# Reading a minibinder's interface with a Halostella DUF7344 protein

The target, a DUF7344 domain-containing protein from Halostella: MSTEDRLVGDDGRPLRRGPDDRPPVALSRDVVFELLSCRRRRLALYHLVDAESPVDFDDLVSRIVDWETGSLAPPRDHERTVSTALHHRHLPRLAEAGVVRYDADAGEIHYRPSPRLEESLADQRDDDLP

The starting minibinder, 94 residues long: SRYRLEFVAYPESPDKFILLIFRIEIDDDGDESESVVEKVASSVEEVLELIREAIREMKEKGRPEVVNVYLSSRDPKGNYSRREVPMDWEEFLQ

Predicted structure:
């Protein structure tokens, strides 16, 4: 089932293994659709895919603020708003789906690759990001 | 456009509760955008009344399409989690 070449073959084989050689997370189409229905959650996922795991919570907040504002000076409360939404809504939902393990005490997010999610996310990236 | 409400409640101390109110607007393509407001309460009863007020005061769109209420906590390993409180919101508002 899982060989290191399955990600490049695409013969119904799983995508590449994620960081630390863990197997990818298999998600249903319905779960993927729901996870990708919110722009802020998609922005979080772009950073999780781009960065090395574990991802620092404060770095994630900063990246989303930069992407959302596109300006030199975001509103003063914007960072707190993004932080609150990530902590209480988006990271818990991603954890429920098995896409992350969120260590709130350490401020660390341990991303688990999901091939179907990443394929769908990549299709939307050009519309969401510059 | 349509909208949903998500509420997240948690105790910060024995006499202090935080209620987060997420308003989620859904455009014609099904894409969501969100805003959040924080309320402070001194009891569970006050949290419930703030939830009622928020549902009644969402006048821009009338009735929300969906209402979810969550209680947030840390699991035994210290990881953040939340669980949904099952409620019939039409009954709750009556």

The target's site consists of helices rich in arginine and histidine, including Arg40, His88, Arg89 and His90, beside a strand and loop running from Arg101 to Asp105. The binder meets it with five strands.

All structures and changes in binding here are predicted by computation, not measured. Each round edits the incumbent, the best design so far.

## The sheet facing the target's helices

Problem 1. What does p.Tyr10Asn + p.Glu34Asn do?

Solution. Predicted binding is greatly reduced. In the incumbent, Tyr10 on strand 1 rests against target His88, while Glu34 on strand 3 forms salt bridges with target Arg40 and Arg89 and hydrogen-bonds to His90. The variant cannot be placed reliably, so blaming lost charge or packing is an inference.

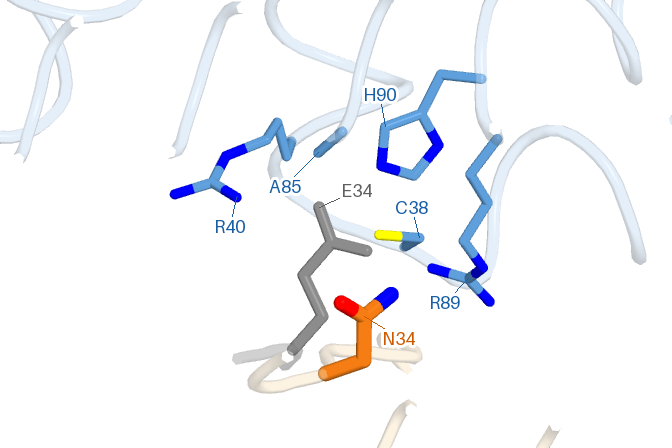
The p.Glu34Asn edit overlaid on the incumbent's pose near target Arg40, Arg89 and His90, with the old side chain gray, the new orange and the target blue. Dashes in these pictures mark polar contacts in a single prediction; only those that persist from model to model count as bonds in the text.

Problem 2. How does p.Leu20Ala + p.Glu34Ile fare?

Solution. It is predicted to be severely damaging, and no dependable arrangement emerges. Alanine probably cannot cover target Thr84 and His88 as strand 2's Leu20 does, and isoleucine offers the arginines no charge.

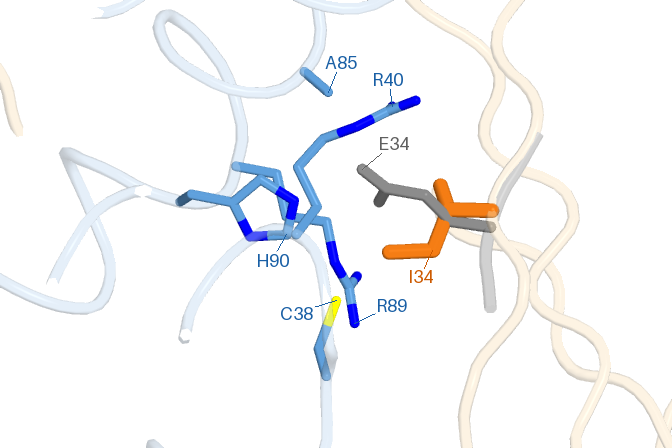
The p.Glu34Ile edit near target Arg40, Arg89 and His90.

Problem 3. What follows from p.Tyr10Leu + p.Ser72Tyr?

Solution. Predicted binding is reduced. Leu10 still meets target His88. On strand 4, Tyr72 presses against that histidine and bonds to its backbone, where serine only grazed it. However, binder Tyr80 loses its packing on target His87 and His88, suggesting that the tyrosines compete for room.

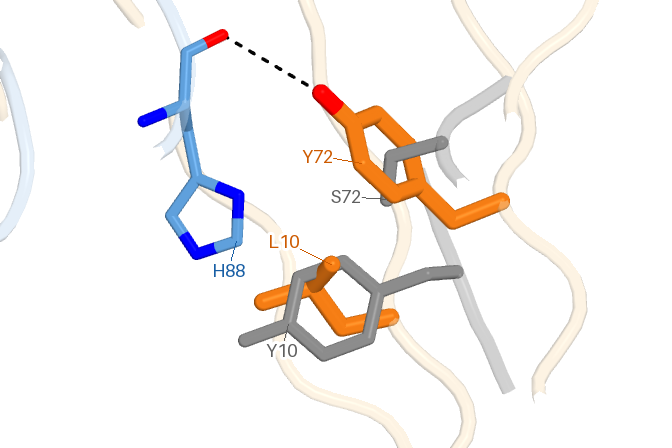
The p.Tyr10Leu + p.Ser72Tyr edits around target His88.

Problem 4. What about p.Phe22Tyr + p.Glu34Phe?

Solution. The pair sharply reduces predicted binding. The binder sits differently: position 22 leaves target Ala85 and Arg89 for Ala73 through Pro75, and position 34 abandons its salt bridges for target Glu68, Thr69 and His78. The original residues may help fix the orientation.

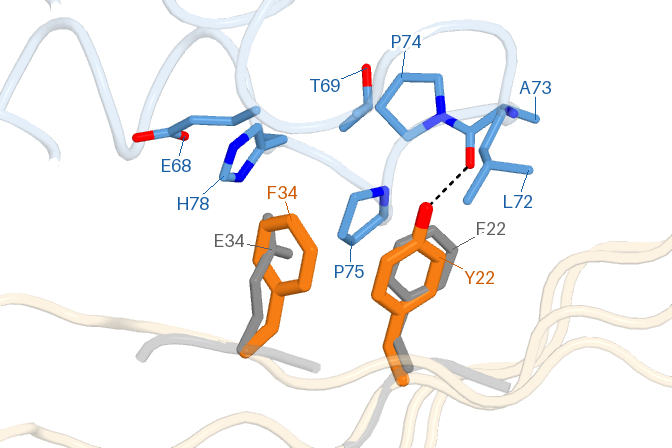
The p.Phe22Tyr + p.Glu34Phe edits near target Glu68, Pro74 and His78, with the old binder overlaid on the new pose.

## The rim and middle of the sheet

Problem 5. How does p.Asp31Glu + p.Glu84Lys compare?

Solution. It is predicted to be advantageous and becomes the incumbent. Glu31 on strand 3 keeps the salt bridge to target Arg42, perhaps more comfortably with its longer reach. Binder position 84 has no lasting contact before or after. Elsewhere, Phe22 gains packing on target His88 and Arg74 on target Ala104, while Glu6 loses packing on target Arg89. Neither edit can be credited alone.

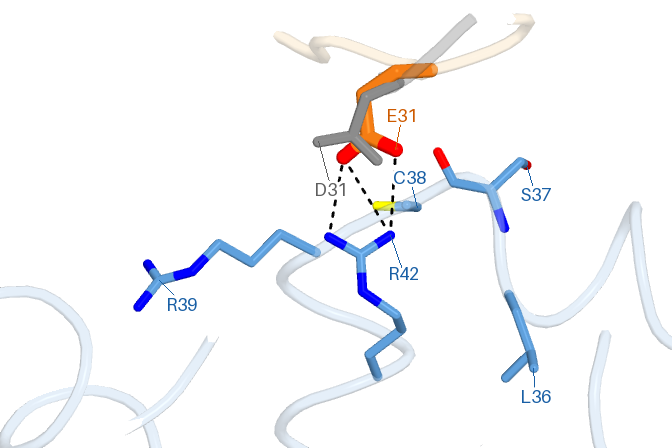
The p.Asp31Glu edit near target Arg39 and Arg42.

Problem 6. What is the effect of p.Glu6Val + p.Asp29Pro?

Solution. The edits are predicted to be damaging. Valine on strand 1 gives up the salt bridge to target Arg89, while loop position 29 still only brushes target Phe33. The binder shifts, bringing its Val8 and Tyr10 to target Thr84 but drawing Tyr10, Leu20 and Phe22 off target His88.

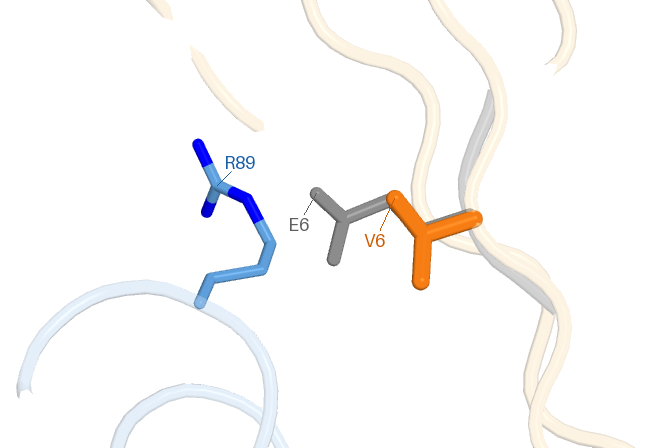
The p.Glu6Val edit beside target Arg89, with the old binder overlaid on the new pose.

Problem 7. Where does p.Leu20Val + p.Ser72Ala lead?

Solution. Predicted binding is improved, and both edits join the incumbent. Val20 preserves the packing on target Thr84 and His88, Ala72 drops a marginal touch on His88, and binder Val36 gains contact with target Thr81. Smaller side chains may let the sheet settle closer, though their contributions cannot be separated.

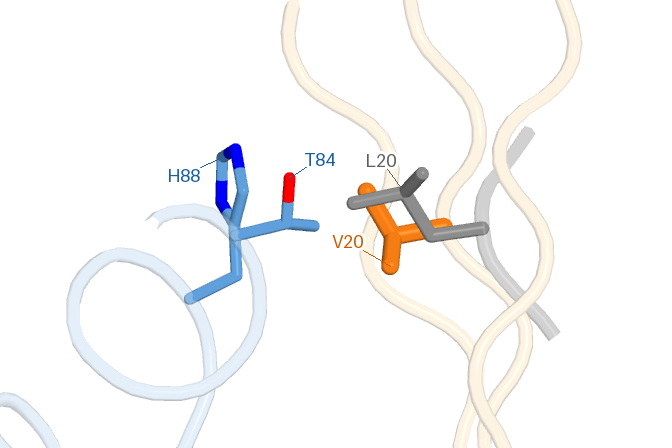
The p.Leu20Val edit against target Thr84 and His88.

## The target's helices and neighbouring strand

Problem 8. What does p.Arg74Tyr + p.Tyr80Leu change?

Solution. It reduces predicted binding. Binder position 74 trades packing on target Ala104 and a salt bridge to Asp105 for a hydrogen bond to His87. The incumbent's Tyr80, on strand 5, nestles among target His87, His88, Pro92 and Tyr102, bonding to His88 and pairing backbones with Tyr102. Leucine retains only the His87 contact.

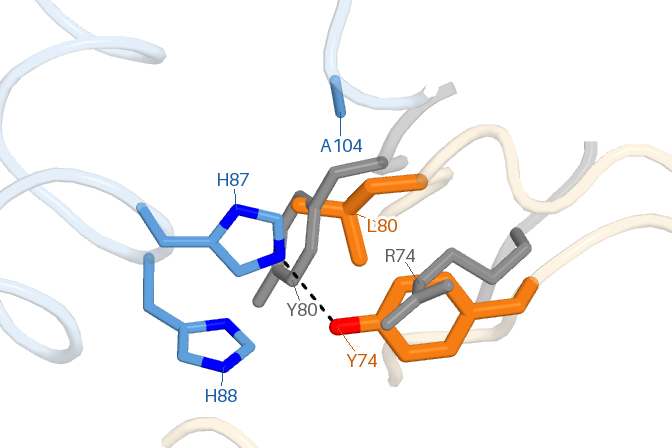
The p.Arg74Tyr + p.Tyr80Leu edits near target His87, His88 and Ala104, with the old binder overlaid on the new pose.

Problem 9. What happens with p.Phe22Gln + p.Glu34Arg?

Solution. Predicted binding is greatly reduced, and the binder's placement is uncertain. Glutamine removes the ring covering target Ala85, His88 and Arg89, while Arg34 would plausibly repel the arginines that glutamate attracts.

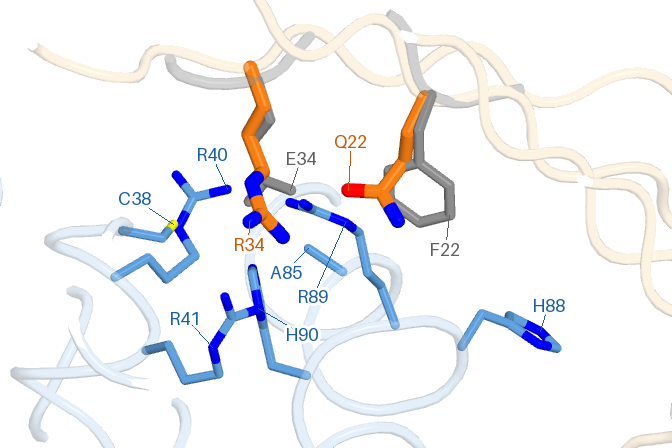
The p.Phe22Gln + p.Glu34Arg edits overlaid on the incumbent's pose near target Arg40, His88 and Arg89.

Problem 10. How does p.Glu34Tyr + p.Tyr80Leu perform?

Solution. This round is predicted to be severely damaging. Tyr34 hydrogen-bonds to target Arg89 and His90 but cannot form salt bridges, and Glu31 loses its own with target Arg42. Leu80 lies against target Tyr102 and Ala104, leaving the histidines. Hydrogen bonding seems a poor substitute for charge here.

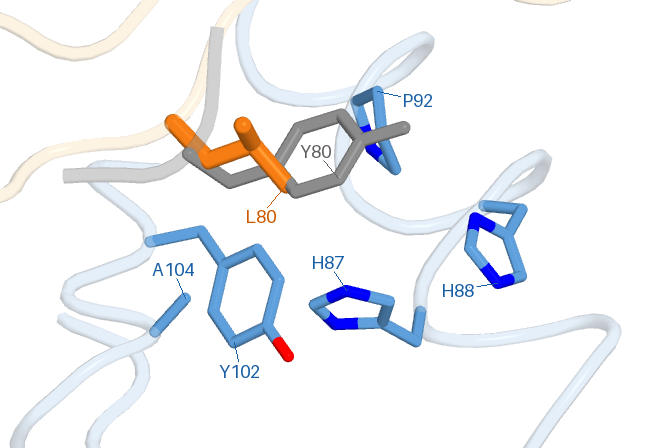
The p.Tyr80Leu edit near target His88, Tyr102 and Ala104.

Problem 11. And p.Tyr80Val + p.Glu90Asn?

Solution. Predicted binding is reduced. Of tyrosine's partners, Val80 reaches only target His87, and binder Val8, Val20 and Glu38 also lose contacts. Position 90, in the binder's second helix, has no stable contact either way, so the missing ring is the likelier cause.

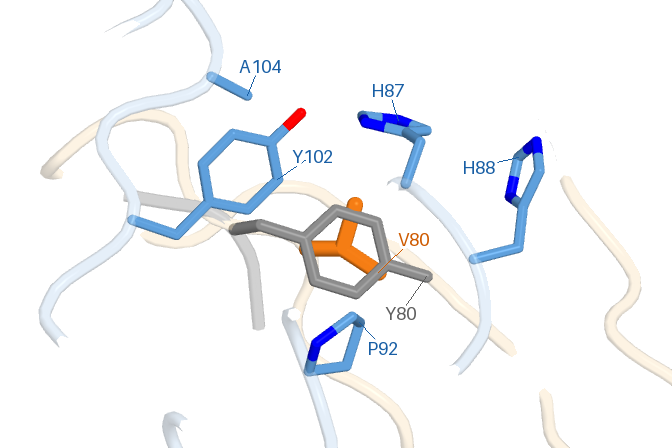
The p.Tyr80Val edit near target His87, Pro92 and Tyr102.

Problem 12. What comes of p.Glu6Trp + p.Arg74Trp?

Solution. Together they are predicted to be highly damaging. The tryptophans lean on target Arg89 and His87 respectively, but the salt bridges to Arg89 and Asp105 disappear, and binder Tyr80 stops packing against target Tyr102. Bulk apparently fails to replace matched charges.

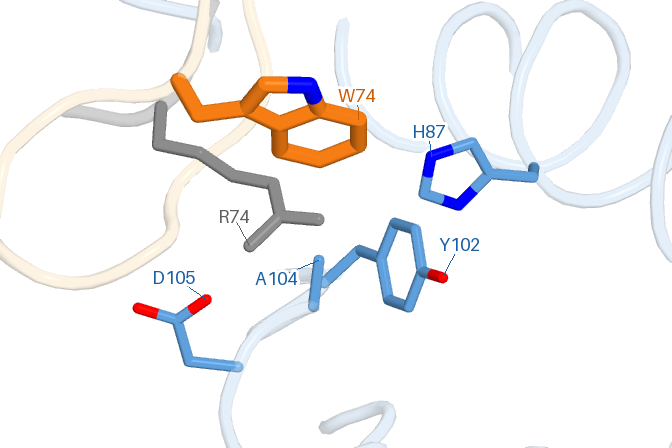
The p.Arg74Trp edit near target His87 and Asp105.

Problem 13. What does p.Tyr10Met + p.Glu38Phe do?

Solution. It is predicted to be tolerated, with binding essentially unchanged, and the incumbent stays. Methionine maintains the packing on target His88. Strand 3's salt bridge to target Arg80 is lost, as is binder Gly78's backbone bond to target Asp105, suggesting that neither is essential.

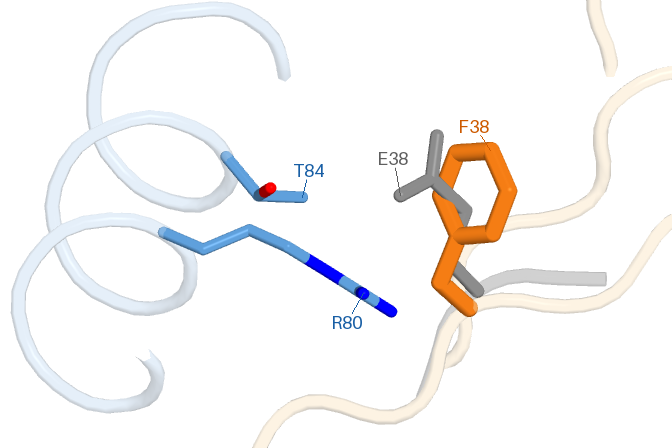
The p.Glu38Phe edit near target Arg80 and Thr84.

## The edge beside the target's loop

Problem 14. How does p.Val8Gln + p.Gly78Tyr turn out?

Solution. Predicted binding is sharply reduced. Gln8 still touches target His88, but Tyr78 on strand 5 loses glycine's backbone bonds to target Ala104 and Asp105. Binder Arg74 and Tyr80 also shed contacts. Glycine may permit a close approach that side chains obstruct.

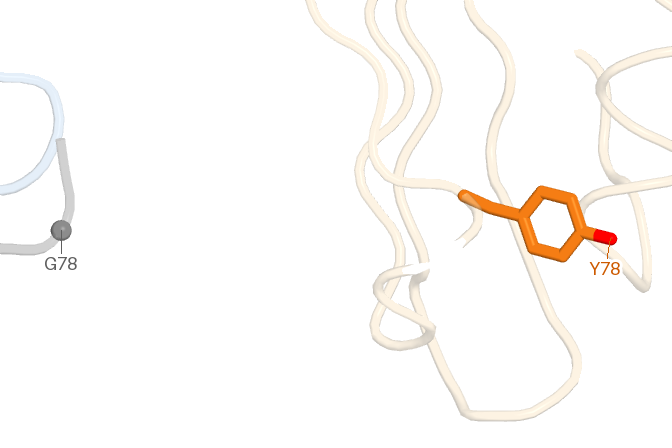
The p.Gly78Tyr edit, with the old binder overlaid on the new pose and no target residue near enough to draw.

Problem 15. What results from p.Arg74Lys + p.Gly78Ile?

Solution. The combination is predicted to be damaging. Both positions let go of target Ala104 and Asp105, although lysine preserves the positive charge. Branched isoleucine may hold this edge away, or lysine may lack arginine's reach.

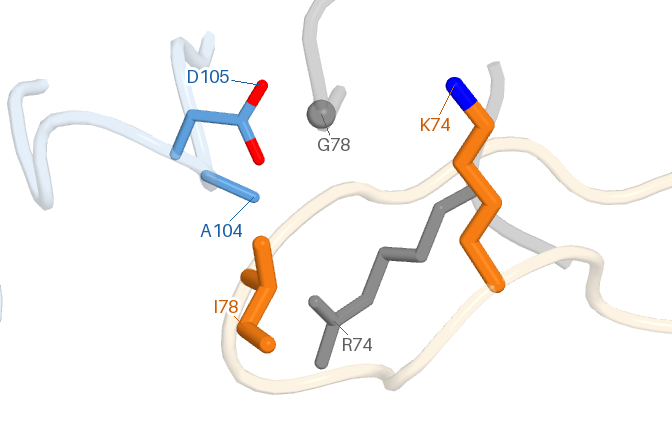
The p.Arg74Lys + p.Gly78Ile edits near target Ala104 and Asp105, with the old binder overlaid on the new pose.

Problem 16. What about p.Gly78Asn + p.Tyr80Asp?

Solution. Predicted binding is reduced. Neither new residue holds the target steadily, and Arg74 loses its salt bridge to target Asp105. New contacts from Glu6 to target Arg93 and from Glu38 to target Thr84 apparently do not compensate.

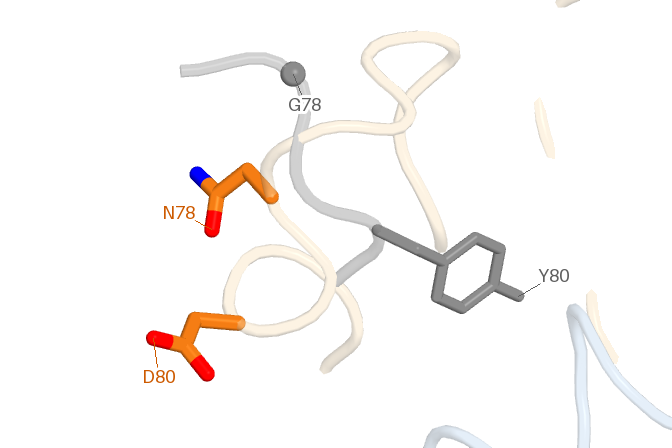
The p.Gly78Asn + p.Tyr80Asp edits, with the old binder overlaid on the new pose and no target residue near enough to draw.

## The whole interface

The best design carries p.Leu20Val + p.Asp31Glu + p.Ser72Ala + p.Glu84Lys, from rounds 5 and 7, and its predicted binding is greatly improved over the start.

Its sequence: SRYRLEFVAYPESPDKFILVIFRIEIDDDGEESESVVEKVASSVEEVLELIREAIREMKEKGRPEVVNVYLASRDPKGNYSRRKVPMDWEEFLQ

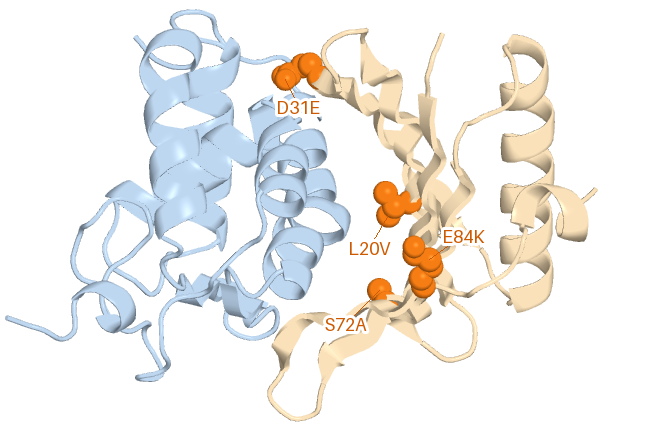
The final complex, with the target pale blue, the binder pale orange and the edited side chains as orange spheres.

The predictions favor acidic binder residues at 6, 31, 32 and 34, facing target Arg40, Arg42 and Arg89. Glu34 has the strongest case: every variant replacing it fares far worse, though each carries another edit. Over target Thr84, Ala85 and His88, they favor hydrophobic packing from Val8, Val20 and Phe22, with tyrosine or methionine at 10 and a small residue at 72.

Along the target's strand and loop, the predictions favor binder Arg74 for charge pairing, Gly78 for backbone approach and Tyr80 for aromatic packing. They argue against removing the central negative charges, crowding target His88, adding a side chain at binder position 78 or shrinking the one at 80.